Student: The target is a bacterial ABM domain-containing protein: MECFIFARFHARRGNESAVARALLEVVAPSREEPGCLSIHAFRSTRDPQLFYIHSRWKDEAAFENHAGLPHTVRFVGRVETLIDHPLEVTRAERIG
The starting design is a 63-residue minibinder: MRLTERERRRALRQLLREFVAMLRFLLAIYADEDGEEAARRYARMRRRYYRRFMRRYRSIVYN

Co-folded model of the target and the binder:
């Protein structure tokens, strides 16, 4: 069944623009994956250090494939140097 | 063209940083999942990341 992913990124102070750029760079190629139903990046309106990705995948296998692709690997390596809290990734199912 | 020793060390540090980041990402994805299927997915992805790491590592060290 469809797989929904919520990811949360807390940028180190001063790295907000770099995190935003990294997010935009990963969502574009991710959107082209056959198994990607949607993917969007967000910045909190209250806290400029908080960013999010919400994505939908055809199934769990599609997300697993995404997690191994070169653009994803580069993104994770890059963003890990820019954040000051562990990356949070939450799987969800739709209830409404 | 072969890498200098300084370039080799820099490339290895970068590669190691990427590998550690990928393992943390994998843990974030599967941190609180139980069951044989979740364990299989985790192991499969961990092997995929490890193979990528070793291929790049050998390329840097033995070139």
């Amino acid at each position: 069944m469809e797989c929904f992913i919520f990811a949360r990124f807390h940028a180190r102070r001063g790295n907000e623009s770099a995190v935003a750029r990294a997010l935009l760079e990963v969502v574009a190629p991710s959107r082209e994956e056959p198994g990607c139903l949607s993917i969007h990046a967000f910045r909190s309106t209250r806290d400029p250090q908080l960013f999010y990705i919400h994505s939908r995948w055809k199934d769990e296998a599609a997300f697993e494939n995404h997690a191994g692709l070169p653009h994803t690997v580069r993104f994770v390596g890059r963003v890990e140097t820019l954040i000051d809290h562990p990356l949070e990734v939450t799987r969800a199912e739709r209830i409404g | 063209m072969r890498l200098t020793e300084r370039e080799r060390r820099r490339a290895l540090r970068q590669l190691l940083r990427e590998f550690v980041a990928m393992l943390r990402f994998l843990l974030a994805i599967y941190a609180d999942e139980d069951g044989e299927e979740a364990a299989r997915r985790y192991a499969r992805m961990r092997r995929r990341y490890y193979r990528r790491f070793m291929r790049r590592y050998r390329s840097i060290v033995y070139n």
Where do they meet?

Tutor: The binder's first helix sets A21, M22, F25, A28 and I29 against a largely hydrophobic surface that includes target F63, A67, V73, V76, L87 and V89. Its second helix runs along target E60, E64, A67, G68 and V73. Binder R24, E33 and R44 form salt bridges with target E80, R91 and E64, respectively. All structures and binding effects here are computed, not measured.

Student: Does R41Y/R52T tend to improve or spoil binding?

Tutor: It is predicted to spoil it. Binder position 41 shifts from target E60 to E64, T52 gives up the arginine's contact with target V73, and binder I29 loses its backbone hydrogen bond to target R91. Removing positive charge beside the glutamates may also hurt. The starting design remains the template, the best so far, on which each candidate is built.

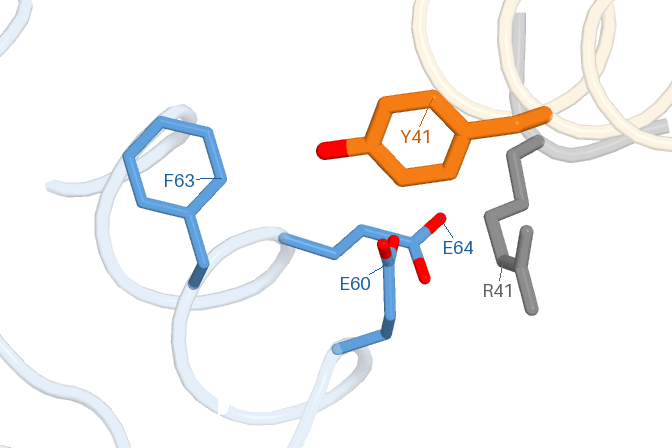
R41Y beside target E60, F63 and E64, with the old side chain gray, the new one orange and target residues blue. Dashes in these pictures mark polar contacts in a single prediction; some don't hold up in repeat predictions, and the text doesn't count them.

Student: Is E18W/F25L bad news?

Tutor: Yes, very bad in the prediction, with no reliable binding arrangement. Binder E18 touches target V73, while F25 spans target A67, V76, L87 and V89. Leucine may underfill that space, or tryptophan may crowd its surroundings.

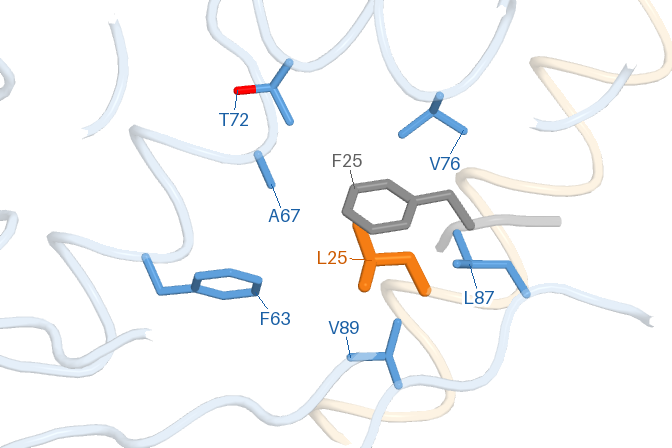
F25L among target F63, A67, T72, V76, L87 and V89.

Student: Verdict on M22G?

Tutor: Neutral, as computed, so the template stays. Methionine rests on target V73 and V76, whereas glycine only grazes V76. Binder Y49 picks up V73, perhaps compensating.

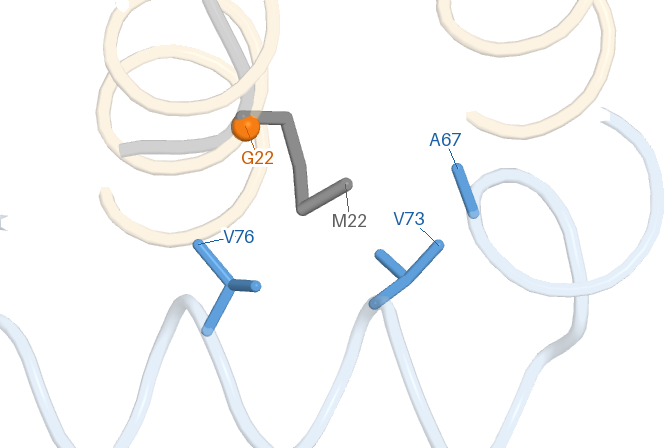
M22G near target A67, V73 and V76.

Student: Tell me whether I29L/R48N affects binding.

Tutor: It isn't predicted to, and neither replacement is kept. Leucine retains the contact with target F63 and the backbone bond to R91, and adds packing on V89 and R91. However, N48 leaves target G68, and binder F25 and M45 leave target A67. Gains and losses may cancel.

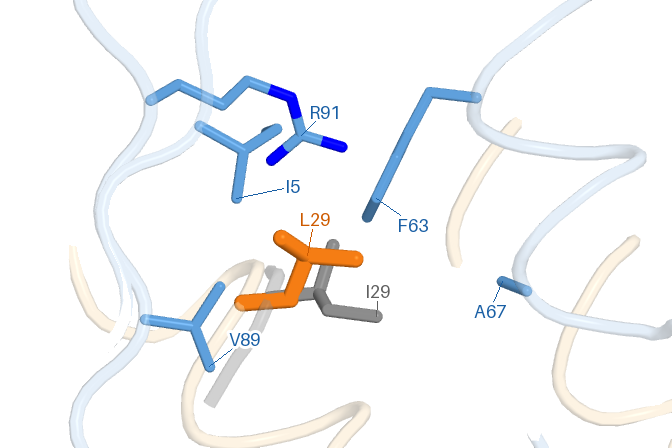
I29L with target I5, F63, A67, V89 and R91.

Student: Is M22R/Y49L an upgrade?

Tutor: No, a large predicted downgrade, with no dependable placement. Arginine brings charge to where methionine meets target V73 and V76, and leucine cannot make tyrosine's hydrogen bond to the backbone of target A67. Either could be responsible.

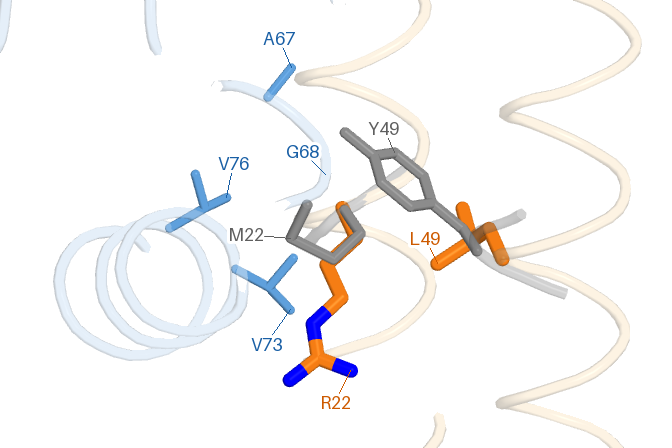
M22R/Y49L near target A67, G68, V73 and V76.

Student: Does A21N/Y30Q help or spoil binding?

Tutor: It is expected to spoil it badly, and the complex becomes uncertain. Binder A21 sits against target V76 and E80, where asparagine may be too large. Glutamine also removes the ring that Y30 lays on target R91.

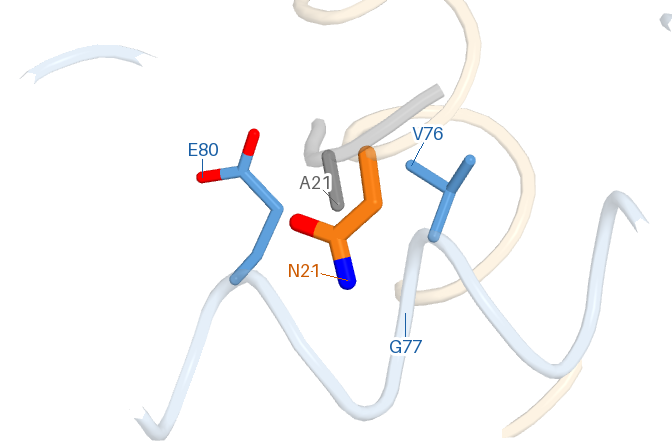
A21N beside target V76, G77 and E80.

Student: Would I29D/Y30W be bad news?

Tutor: Yes, predicted binding is far worse, without a trustworthy arrangement. Aspartate puts a charge where isoleucine meets target F63, and burying charge is usually costly. The bulkier tryptophan near target R91 could also contribute.

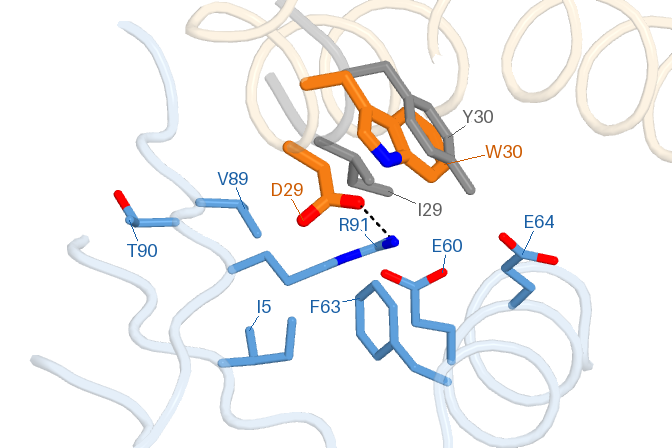
I29D/Y30W with target I5, E60, F63, E64, V89, T90 and R91.

Student: Your verdict on M22L?

Tutor: Beneficial in the prediction, and this becomes the template. Leucine covers target V73 and V76 as methionine does, although binder E18 loses target V73 and Y30 loses target R91. The contacts don't explain the gain, but leucine favors helices and is less flexible, so it may settle on the valines more readily.

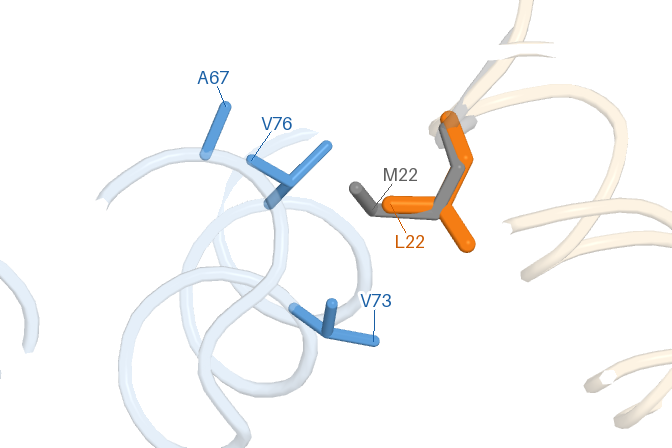
M22L near target A67, V73 and V76.

Student: Does F25Y affect binding?

Tutor: It doesn't appear to in the model, so F25 stays. Tyrosine keeps the contacts with target A67, T72, V76 and L87, losing V89. The shared aromatic ring probably does most of the work.

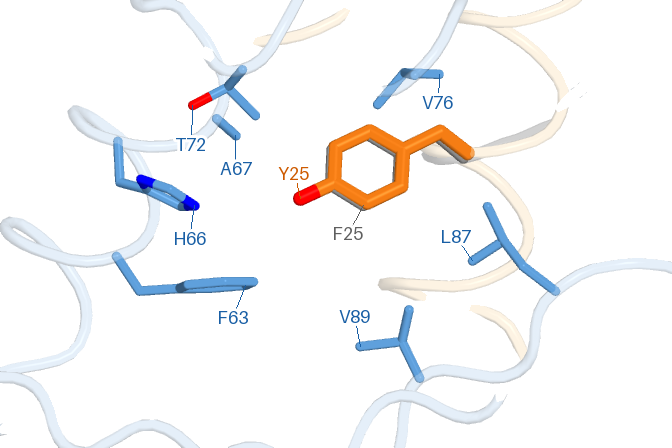
F25Y among target F63, H66, A67, T72, V76, L87 and V89.

Student: Is F19Y/A43R an upgrade?

Tutor: Yes, a predicted upgrade, and both enter the template. Neither position, one in each helix, touches the target steadily before or after, so contacts offer no explanation. More polar side chains might suit the binder's own surface.

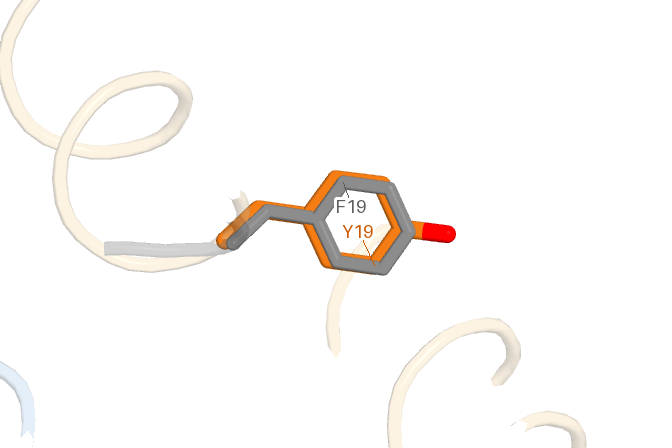
F19Y, with no target residue close enough to be drawn.

Student: Does I29E/Y49L improve or spoil things?

Tutor: It spoils predicted binding severely, leaving no convincing placement. Glutamate brings charge to isoleucine's spot on target F63, while leucine again removes the hydrogen bond to target A67. Both are plausible causes.

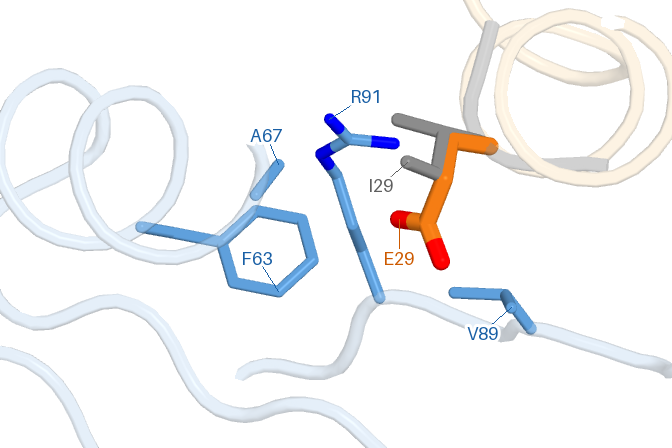
I29E laid onto the earlier design's pose, with target F63, A67, V89 and R91.

Student: Is E33K/R41K bad news?

Tutor: Yes, a large computed setback. Binder E33, in the loop, pairs with target R91, and lysine puts a like charge there instead. Both new lysines form salt bridges with target E60, but position 41 loses target E64 and binder M45 loses target A67. I suspect the charge reversal, though it isn't isolated.

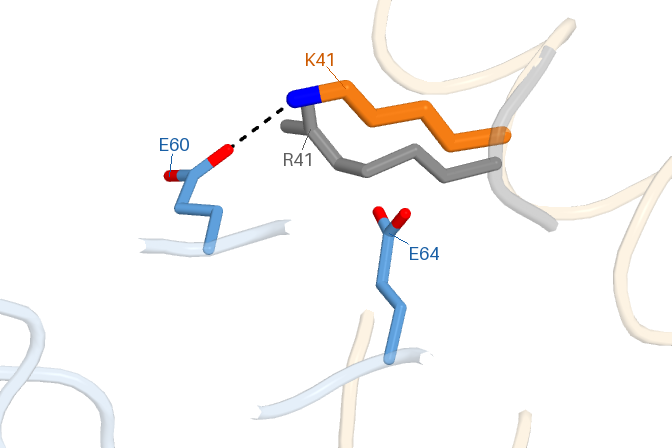
R41K beside target E60 and E64.

Student: Verdict on E18D?

Tutor: Predicted neutral, so E18 stays. Either acid only brushes target G77, suggesting a peripheral position. Binder I29 gains target V89 and R48 gains a hydrogen bond to the backbone of target G68, without evident benefit.

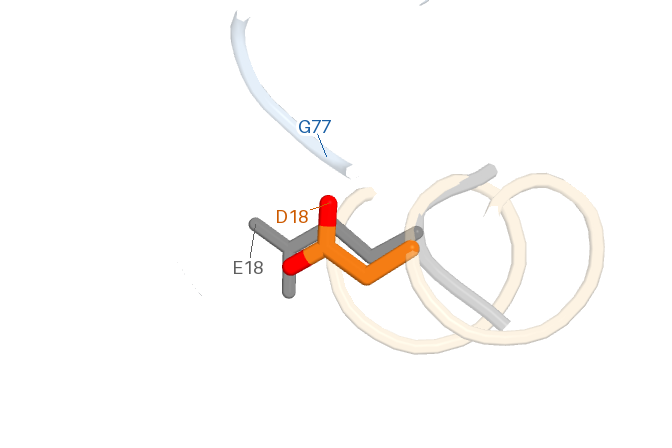
E18D near target G77.

Student: Tell me whether F25M/R41N changes binding.

Tutor: It seems to: modelled binding weakens greatly, and the arrangement is unreliable. Flexible methionine may poorly replace the flat ring on target A67, T72, V76 and L87. Asparagine also lacks arginine's reach and charge beside target E60 and E64.

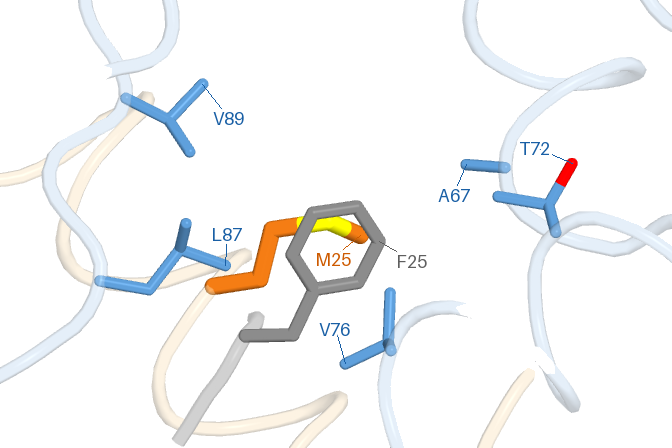
F25M among target A67, T72, V76, L87 and V89.

Student: Is A21E an upgrade?

Tutor: No, a steep predicted downgrade. Like alanine, glutamate lies against target E80, but it brings extra bulk and a matching negative charge, so crowding and repulsion are both plausible. Binder R41 also loses target E64.

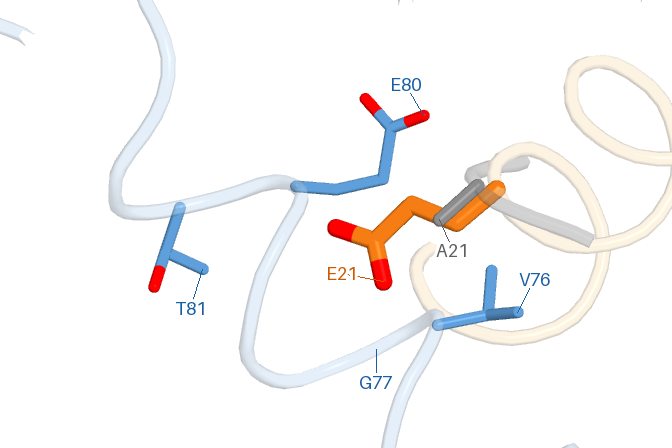
A21E beside target V76, G77, E80 and T81.

Student: Does F25T/M45R tend to help or spoil binding?

Tutor: It is predicted to spoil it badly, with no credible placement. Threonine is probably too small for the ring's space on target A67, T72, V76 and L87. Arginine replaces methionine's packing on target E64 and A67 with a charged side chain, so blame cannot be assigned to either alone.

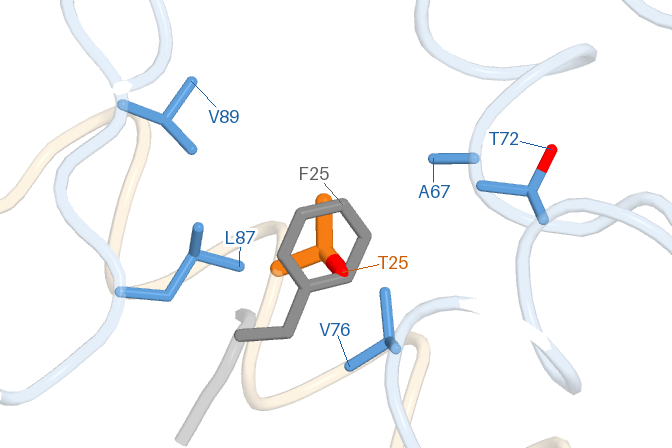
F25T among target A67, T72, V76, L87 and V89.

Student: Is A21H/Y30V bad news?

Tutor: Yes, the computed result is far worse. Histidine still touches target E80, valine loses tyrosine's faint contacts with target E60, E64 and R91, and binder I29 loses its backbone bond to target R91. Asparagine, glutamate and histidine at 21 all accompany large losses, which suggests limited room, though only glutamate appears alone.

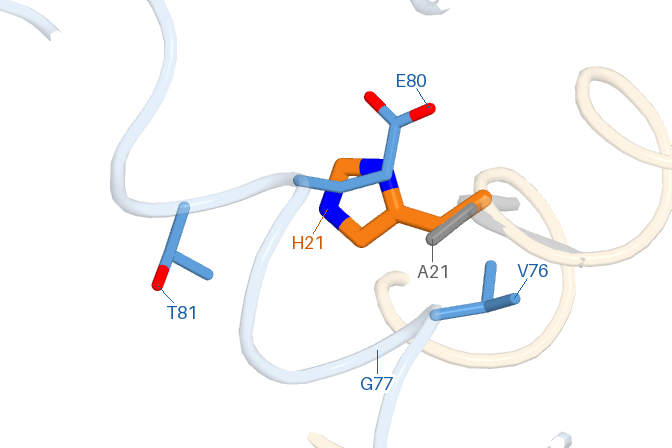
A21H beside target V76, G77, E80 and T81.

Student: And the verdict on R52N?

Tutor: Detrimental, by prediction. Arginine reaches target V73 and asparagine doesn't, and new contacts from binder I29 to target V89 and Y49 to target A67 fail to compensate. Together with the earlier R52T candidate, this suggests that length matters here.

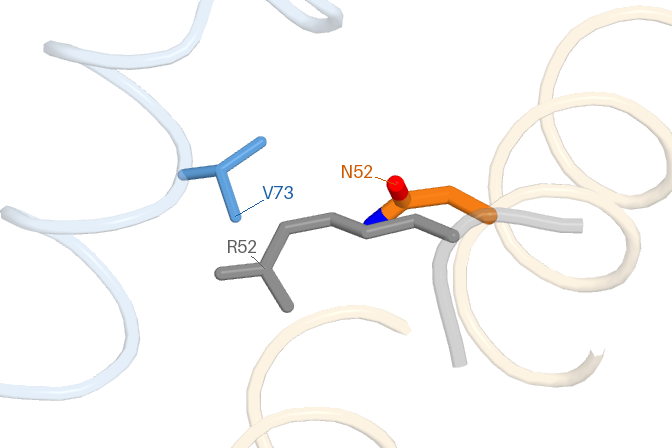
R52N near target V73.

Student: Does Y30F/R56L affect binding?

Tutor: It seems to: predicted binding improves, and both join the template. Tyrosine skims target E60, E64 and R91, phenylalanine skims only R91, and position 56 makes no steady contact either way. Binder I29 gains target V89, but R41 loses target E64, M45 loses target A67, and like charges draw closer. The contacts give no clear explanation, and neither replacement can take sole credit.

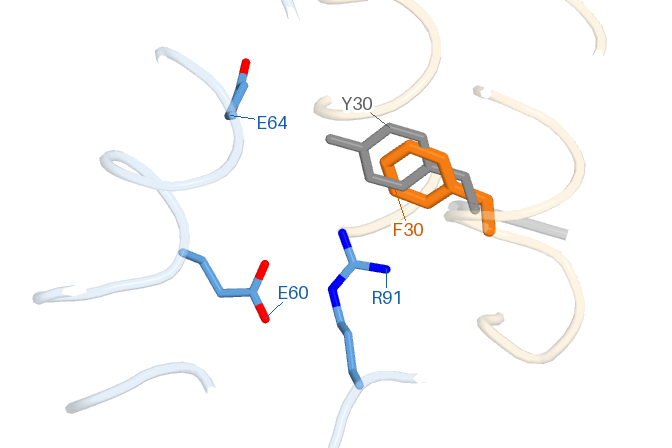
Y30F near target E60, E64 and R91.

Student: Which design is best overall?

Tutor: That template, carrying F19Y/M22L/Y30F/A43R/R56L. It is predicted to bind far better than the start, with a confidently modelled interface. Its sequence is: MRLTERERRRALRQLLREYVALLRFLLAIFADEDGEEAARRYRRMRRRYYRRFMRLYRSIVYN

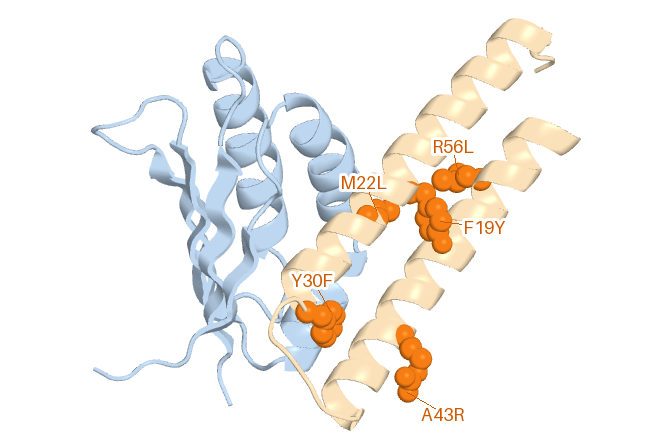
The whole final complex, with the target pale blue, the binder pale orange and side chains that differ from the start as orange spheres.

Student: So what does this target want from a binder?

Tutor: The predictions favor a hydrophobic face on the first helix: leucine at 22 on target V73 and V76, an aromatic ring at 25 over target A67, V76 and L87, and isoleucine or leucine at 29 on target F63 and V89, with its backbone bonded to R91. Position 21 is best left as alanine.

Around that face, the favored design pairs binder R24 with target E80, E33 with R91, R41 with E60 and R44 with E64. Binder Y49 and R48 hydrogen-bond to the target backbone at A67 and G68, and the long R52 reaches target V73.

The predictions argue most directly against glutamate at 21 and a short side chain at 52. With less certainty, because those replacements come in pairs, they also disfavor other bulky residues at 21, charge at 22 or 29, losing the ring at 25 or 49, and reversing the charge at 33.